Engineer: The target is a DUF1659 domain-containing protein from Ligilactobacillus: MNHEMWEKTSIVVQSTKEDGTERKRNFNNIAQETTDEQLVNFGNLVAQLTGEDTDQLLVKVTTAMN

The starting antibody Fv is: VH: QVQLVQSGAEVKKPGASVKVSCKASGYTFTSYLINWVRQATGQGLEWMGWILPRNGNTGYAQKFQGRVTMTRNTSISTAYMELSSLRSEDTAVYYCARDDEDSDSFPPAYWGQGTTVTVSS VL: QSVLTQPPSVSAAPGQKVTISCSGSSSKVGSFGVSWYQQLPGTAPKLLIYDDDERPSGIPDRFSGSKSGTSATLGITGLQTGDEADYYCGTFVFFPDFSIVFGGGTKLTVL

Predicted complex (target, then binder):
Amino acid sequence: MNHEMWEKTSIVVQSTKEDGTERKRNFNNIAQETTDEQLVNFGNLVAQLTGEDTDQLLVKVTTAMN
Amino acid sequence: QVQLVQSGAEVKKPGASVKVSCKASGYTFTSYLINWVRQATGQGLEWMGWILPRNGNTGYAQKFQGRVTMTRNTSISTAYMELSSLRSEDTAVYYCARDDEDSDSFPPAYWGQGTTVTVSS
Amino acid sequence: QSVLTQPPSVSAAPGQKVTISCSGSSSKVGSFGVSWYQQLPGTAPKLLIYDDDERPSGIPDRFSGSKSGTSATLGITGLQTGDEADYYCGTFVFFPDFSIVFGGGTKLTVL
Repeated sequence: MNHEMWEKTSIVVQSTKEDGTERKRNFNNIAQETTDEQLVNFGNLVAQLTGEDTDQLLVKVTTAMN
Repeated sequence: QVQLVQSGAEVKKPGASVKVSCKASGYTFTSYLINWVRQATGQGLEWMGWILPRNGNTGYAQKFQGRVTMTRNTSISTAYMELSSLRSEDTAVYYCARDDEDSDSFPPAYWGQGTTVTVSS
Repeated sequence: QSVLTQPPSVSAAPGQKVTISCSGSSSKVGSFGVSWYQQLPGTAPKLLIYDDDERPSGIPDRFSGSKSGTSATLGITGLQTGDEADYYCGTFVFFPDFSIVFGGGTKLTVL
């Protein structure tokens, strides 16, 4: 019997600093039930909190195979 | 070296407004978030909202929406929190706090000394 | 709505270890890094731990943090009388709107 079991979700919010260099912000331990819409809204929130537009939002999901 | 110095204690009557200032030094004022947090006597910490000094963007806790205004003056590196329609329940110490430069989660890291606001009739 | 629950008080003798727990009521609580704050009597809070287990510069390594699921723990070893204070956990909450939530606080008594 094989079941994929969610272990963790993390995201990286990528933006550009005023000097043109890349910034990455890492957010670990994202709840399993977090929807794609909520993740996109989170990226927009980070942009409001920082004044740096979100260039990319990367979602990393780790699942275990049993 | 990061320092936040707040204005002095205030005594107000119910229905009045109070404006607390928070002067920053030792860092680039426009680059970091300022949070406002209050603490009633013998109580825990209560987050009120944030301001980003670079552009004046704010976000307020729902409890204070409509009563709180957060502003700043970048030329003197000073943030302000104004709370209107004061009630006795607003008696508290009010703190400003800058977020941590090494965390991606914006924790309030550098705190002002606090401003006691007493609301009494 | 997120609630962070802490024990109201803990106590231990000088030189001992104490732990303080911080638990959430939902999967949204603890989705982001947990911070810990020390508030000595009559003073502003001081950041001890950020991002679950990281120490700011100047915080001694006898203060440690960990997180498992929606529960976080502050550990203090080599307990000193000067550690007698209130300790708060905090985290930010995204849903429904951005906010910072603090636990109710734990009074540490050093006996």

How does it sit?

Analyst: Every contact and outcome here reflects a computed structure, not an experiment. Numbering is sequential along the heavy chain (HC) and light chain (LC); residues without a chain label are the target's.

HC L33, W50, L52 and F106 gather around target helix residues Q48, L49 and T50. LC F32, F92, F94, F95 and F98 cover a largely hydrophobic target surface including F27, I30, F42 and L45. HC R54 forms a salt bridge with E18, and HC D104 hydrogen-bonds to the N26 backbone.

Engineer: LC F32, in CDR-L1, lies against target F27, I30 and F42. What does LC F32N do?

Analyst: Predicted binding is about unchanged, and the starting design remains the parent. Asparagine only grazes N28, so the ring seems dispensable despite its contacts.

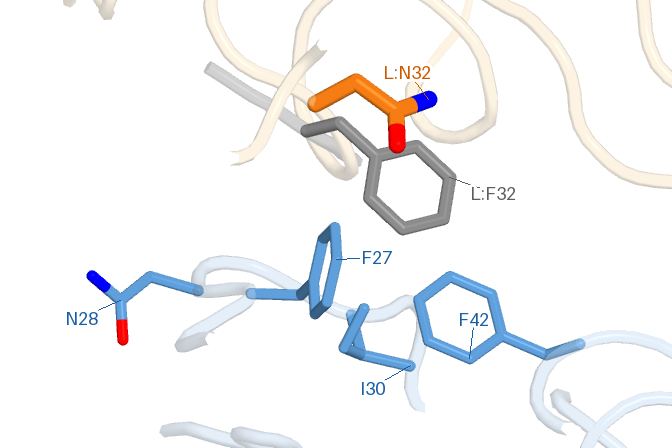
LC F32N with target F27, N28, I30 and F42, showing the old side chain in gray, the new in orange and the target in blue. Dashes in these pictures mark polar contacts in a single prediction; the text follows the consensus of the predictions, so the two can differ.

Engineer: And HC D102N, at a CDR-H3 position with no stable target contact?

Analyst: It is expected to help, and this design becomes the parent. The asparagine makes no stable contact either, but HC D104 gains a salt bridge with R23. Removing a nearby negative charge may help the loop settle.

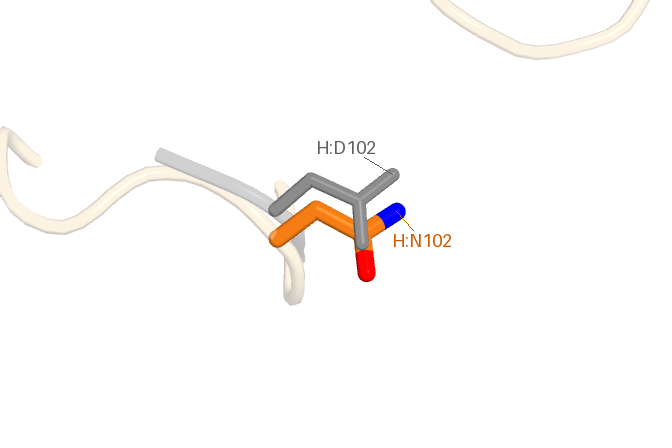
HC D102N, with no target residue close enough to draw.

Engineer: Take HC D104F with LC G30E and F32Y. The aspartate engages target R23, R25 and N26, the glycine brushes N29, and the ring meets F27, I30 and F42.

Analyst: That design scores far below the parent. HC F104 lies along R25, N26 and F27 without the salt bridge or hydrogen bond. The LC E30 backbone bonds to N29, while LC Y32 has no lasting contact. Losing the aspartate's polar links is a plausible cause, but no swap is isolated.

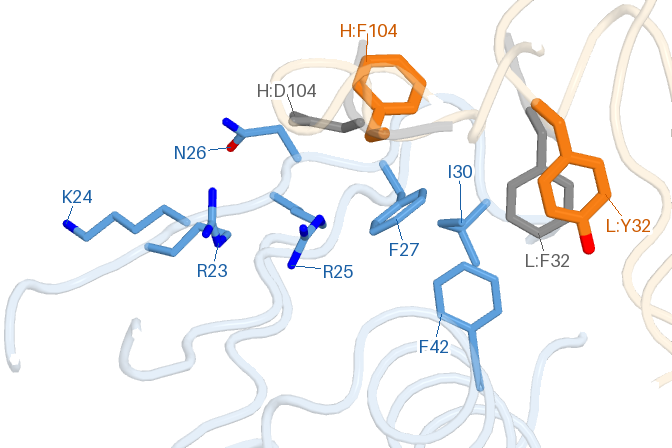
HC D104F and LC F32Y with target R23 through F27, I30 and F42.

Engineer: HC W50 rests against target Q48 and L49. How does HC W50Q fare?

Analyst: Predicted binding is sharply reduced. The binder can no longer be placed reliably, suggesting that the helix needs a broad nonpolar surface that glutamine cannot supply.

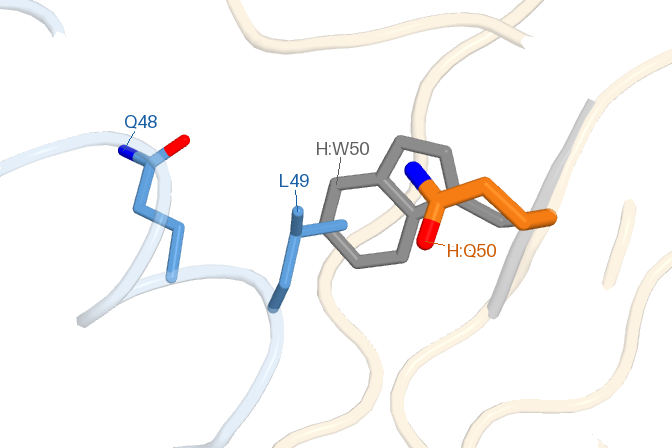
HC W50Q laid onto the parent's pose, with target Q48 and L49.

Engineer: What about LC D97G, where the aspartate has no consistent target partner?

Analyst: It is predicted to be tolerated, but isn't kept. Glycine has no partner either. Elsewhere, the LC G30 backbone gains a hydrogen bond to N29, while HC R54 loses one to the T50 backbone.

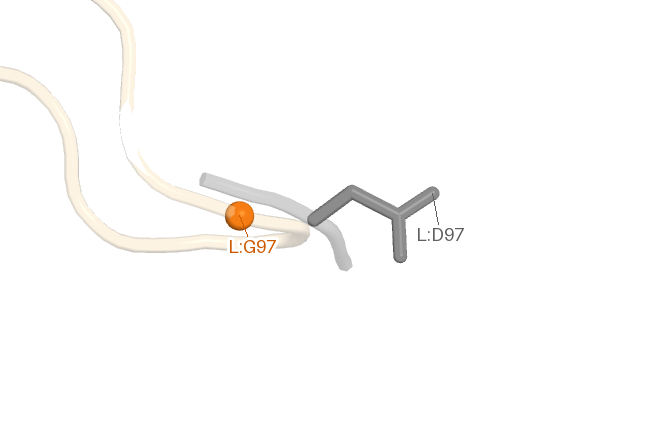
LC D97G, with no target residue within drawing range.

Engineer: Consider LC V29P, G30F and F92M. The valine has no stable contact, the glycine skims target N29, and the phenylalanine touches F27 and F42.

Analyst: Predicted binding is greatly improved, and all three swaps enter the parent. LC F30 reaches I30, T34, Q38 and F42, while LC P29 and M92 make no steady contact. HC N57 also gains a hydrogen bond to the Q48 backbone. The new ring may bury hydrophobic surface while proline shapes the loop, though their shares are unresolved.

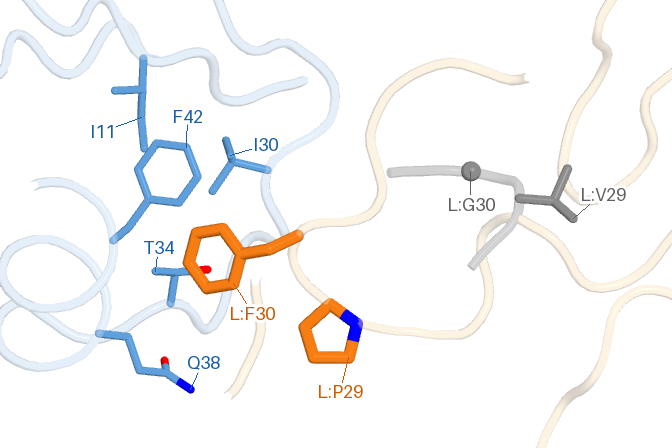
LC G30F and V29P near target I30, T34, Q38 and F42, with the old binder laid onto the new pose.

Engineer: LC D97 now grazes target L45. What does LC D97G do in this parent?

Analyst: The two designs score about level, so aspartate stays. Glycine grazes L45 too, suggesting that this side chain contributes little.

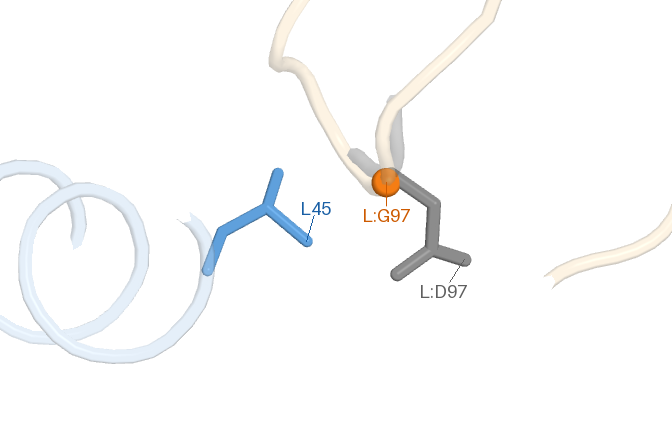
LC D97G beside target L45.

Engineer: And LC F30L, replacing the ring that meets target I30, T34, Q38 and F42?

Analyst: That is expected to hurt. Leucine holds none of those contacts, although LC M92 picks up F27. Hydrophobicity alone appears insufficient; the ring's reach or flat shape probably matters.

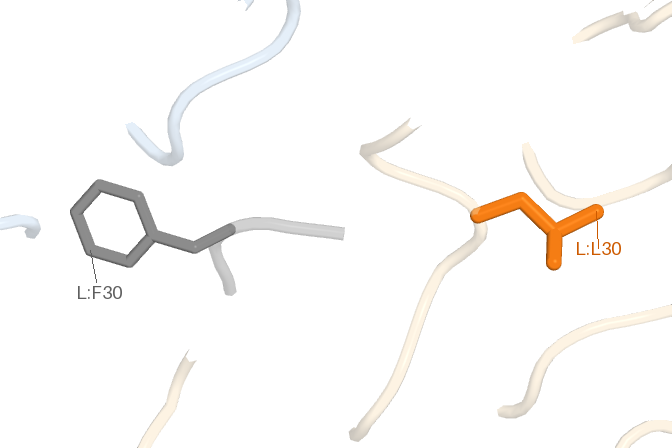
LC F30L, with the old binder laid onto the new pose and no target residue near enough to draw.

Engineer: HC L33, in CDR-H1, touches target L49. What happens with HC L33D?

Analyst: It is predicted to be severely damaging. No dependable binding pose emerges, plausibly because burying a carboxylate against leucine strips away its water without offering a polar partner.

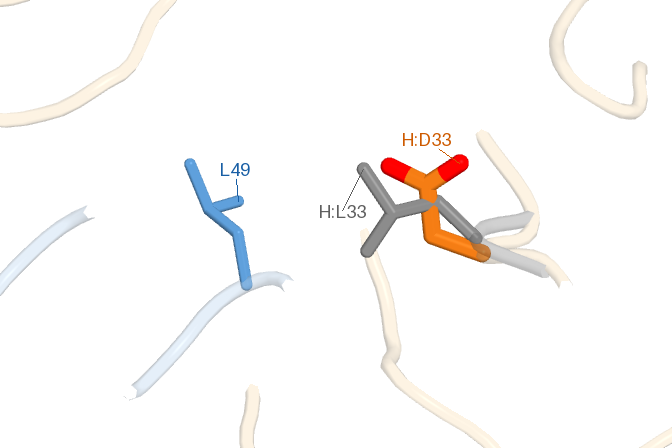
HC L33D laid onto the parent's pose beside target L49.

Engineer: Suppose HC L33K comes with LC F30G and F32P. The leucine touches target L49, and the rings together cover F27, I30, T34, Q38 and F42.

Analyst: Predicted binding is reduced. HC K33 still meets L49, perhaps through its hydrocarbon stem. LC G30 only brushes I30, LC P32 keeps just F27, and HC D104 loses its salt bridge. Thinner hydrophobic coverage may contribute, but the swaps can't be separated.

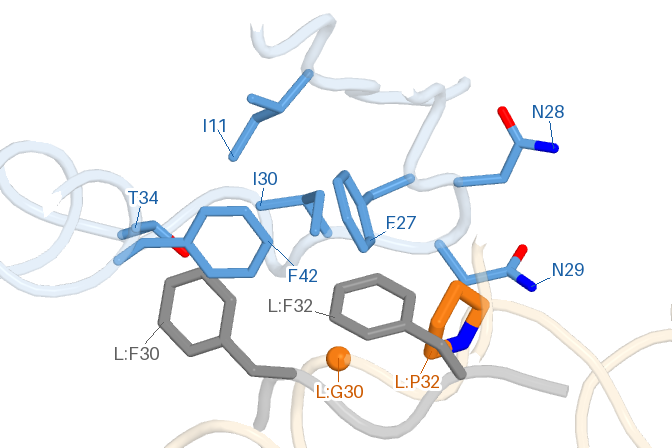
LC F32P and F30G near target F27, I30, T34 and F42.

Engineer: What about LC F32G alone, removing the ring from target F27, I30 and F42?

Analyst: This design scores above the parent and replaces it. Glycine hardly reaches N29, but the LC F30 backbone and framework residue LC K67 both gain hydrogen bonds to it, and LC F95 adds I30. Since asparagine here is neutral in the starting design, the benefit may depend on glycine's flexibility or on the remodelled loop.

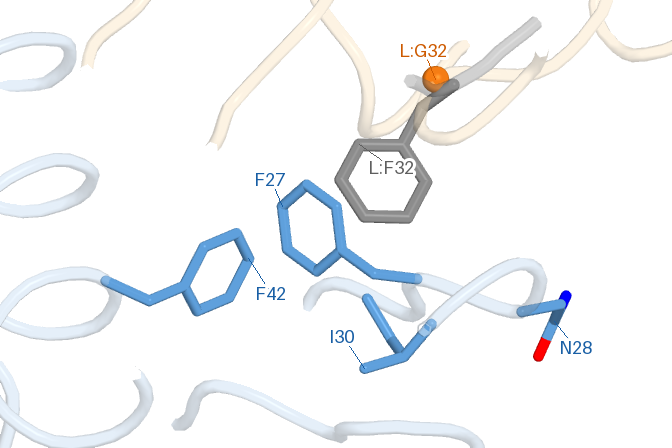
LC F32G with target F27, N28, I30 and F42.

Engineer: Next door, LC S31 lightly touches target N29. How does LC S31F compare?

Analyst: It scores below the parent. The new ring contacts I30 while LC F95 loses that contact, so the two may compete for one surface.

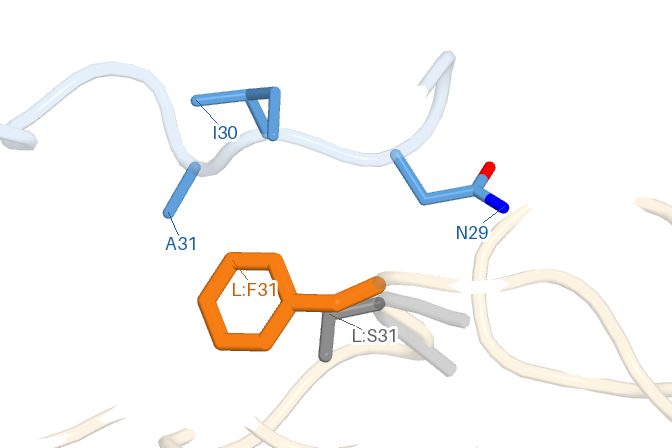
LC S31F with target N29, I30 and A31.

Engineer: Now HC S105M with LC F94M and F98Y. The serine grazes target F27, LC F94 covers F27, F42 and L45, and LC F98 meets L45 and L49.

Analyst: Together they are expected to hurt. HC M105 rests on F27 and LC Y98 retains both leucines, but LC M94 holds F42 and L49, giving up F27 and L45. Methionine may fit the aromatic patch less well, or the tyrosine hydroxyl may be costly to bury.

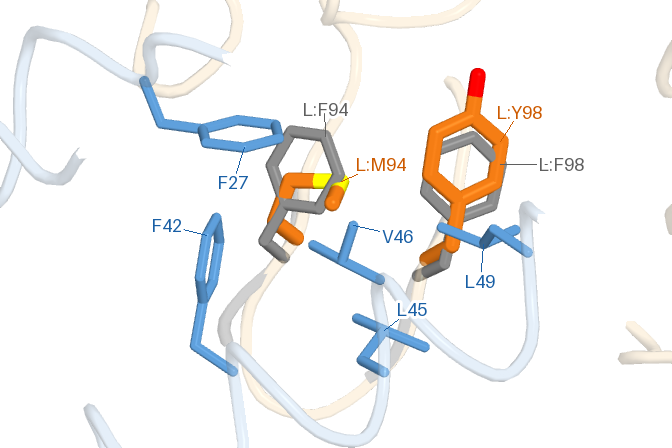
LC F94M and F98Y with target F27, F42, L45, V46 and L49.

Engineer: What of HC L33F with LC G33T and F94I? The leucine meets target L49, the glycine skims N29, and the ring spans F27, F42 and L45.

Analyst: Predicted binding is greatly reduced. HC F33 keeps L49, LC T33 has no stable partner, and LC I94 keeps only F27 and F42. The binder shifts, breaking the bond between HC N57 and Q48. Altered bulk may disturb the fit, though no single swap can be blamed.

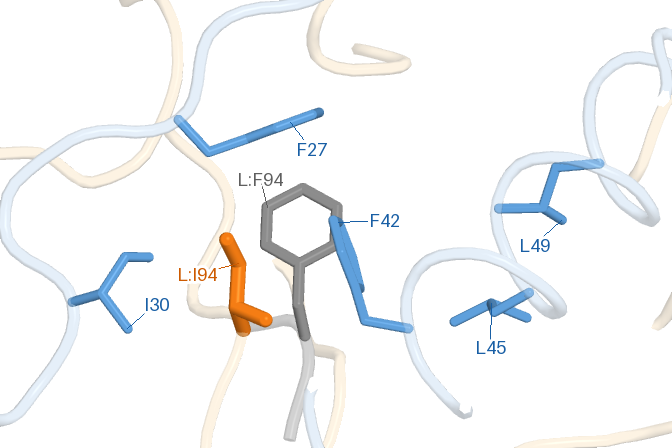
LC F94I with target F27, I30, F42, L45 and L49.

Engineer: Take HC R54G with LC F94M and F95V. The arginine pairs with target E18, LC F94 spans F27, F42 and L45, and LC F95 covers I30, T34, Q38 and F42.

Analyst: The combination is predicted to be damaging. The salt bridges to E18 and R23 disappear, LC M94 trades F27 for L49, and LC V95 scarcely reaches Q38. Lost charge pairing and lost aromatic coverage could both matter.

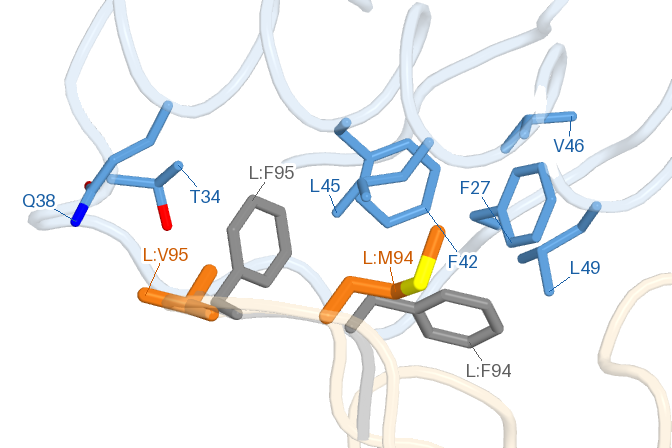
LC F94M and F95V near target F27, T34, Q38, F42, L45 and L49.

Engineer: LC S27 has no steady contact with the target. Does LC S27R change anything?

Analyst: Predicted binding is essentially unchanged, and serine stays. Arginine finds no lasting partner either, so the position probably lies outside the working interface.

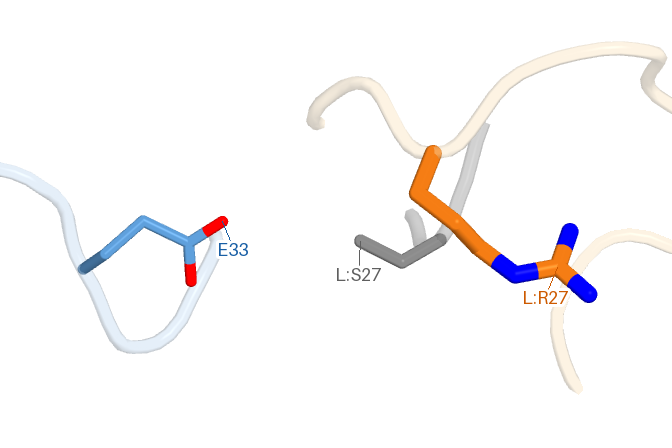
LC S27R with target E33.

Engineer: And LC F98G, where the ring lies across target L45 and L49?

Analyst: The design scores below the parent. Glycine leaves only a glancing contact with L45, which suggests that covering these helix leucines is worthwhile.

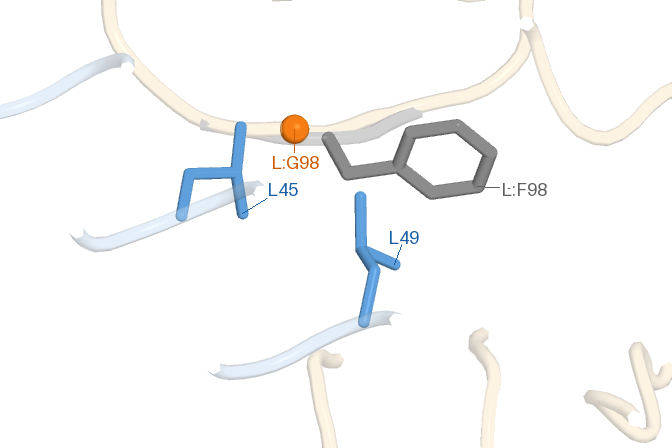
LC F98G with target L45 and L49.

Engineer: Consider HC D104E with LC G33Y and F95M. The aspartate engages target R23, R25 and N26, the glycine brushes N29, and the ring covers I30, T34, Q38 and F42.

Analyst: These are expected to hurt badly. The pose moves, HC E104 pairs with R25 instead of R23, LC Y33 takes over the N26 backbone bond, and LC M95 loses steady contact. Keeping the charge evidently doesn't keep the modelled geometry in this combination, though any of the swaps could drive the shift.

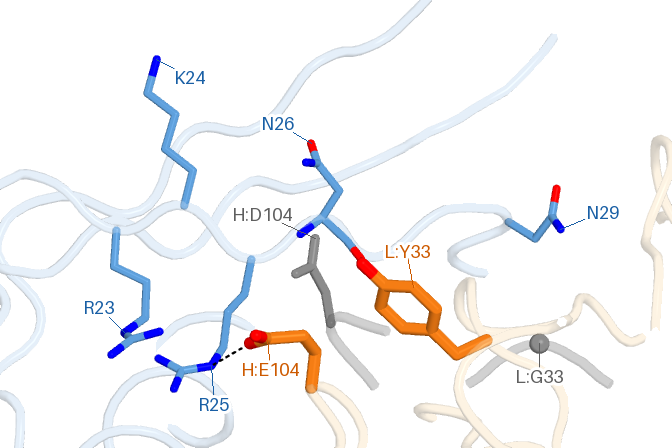
HC D104E and LC G33Y with target R23 through N26 and N29.

Engineer: Which design comes out best overall?

Analyst: The one carrying HC D102N with LC V29P, G30F, F32G and F92M. It scores far above the start, with a confidently predicted interface: VH: QVQLVQSGAEVKKPGASVKVSCKASGYTFTSYLINWVRQATGQGLEWMGWILPRNGNTGYAQKFQGRVTMTRNTSISTAYMELSSLRSEDTAVYYCARDDENSDSFPPAYWGQGTTVTVSS VL: QSVLTQPPSVSAAPGQKVTISCSGSSSKPFSGGVSWYQQLPGTAPKLLIYDDDERPSGIPDRFSGSKSGTSATLGITGLQTGDEADYYCGTMVFFPDFSIVFGGGTKLTVL

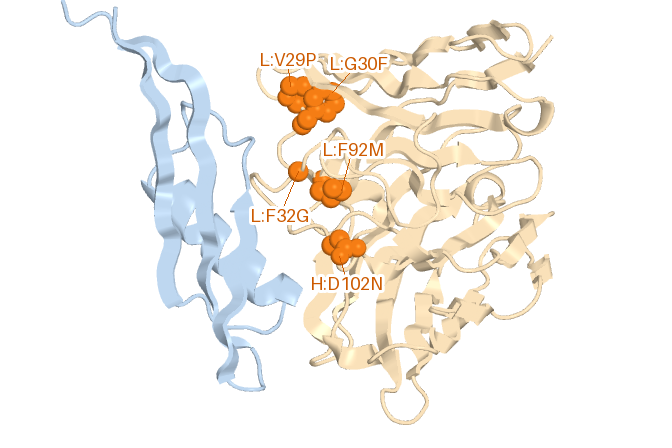
The final complex, with the target pale blue, the binder pale orange and side chains that differ from the start as orange spheres.

Engineer: What does this target want from a binder?

Analyst: The predictions favor nonpolar cover over target L45, L49 and T50. Single swaps support a large aromatic at HC W50, a hydrophobic side chain at HC L33 and a ring at LC F98; HC L52 and F106 sit alongside, untested. Phenylalanines at LC 94 and 95 cover the patch around target F27, I30 and F42, though their evidence comes from combined swaps.

In CDR-L1, phenylalanine at LC 30 with glycine at LC 32 is favored. In the final model LC F30 holds N29 through its backbone, while LC F95 covers the surface that ring touched earlier. The polar links are HC R54 to E18, HC D104 to R23 and N26, HC N57 to Q48 and LC K67 to N29, with asparagine preferred over aspartate at HC 102.

The predictions argue against aspartate at HC 33, glutamine at HC 50 and an extra ring at LC 31, and more tentatively against replacing HC D104 or enlarging LC G33.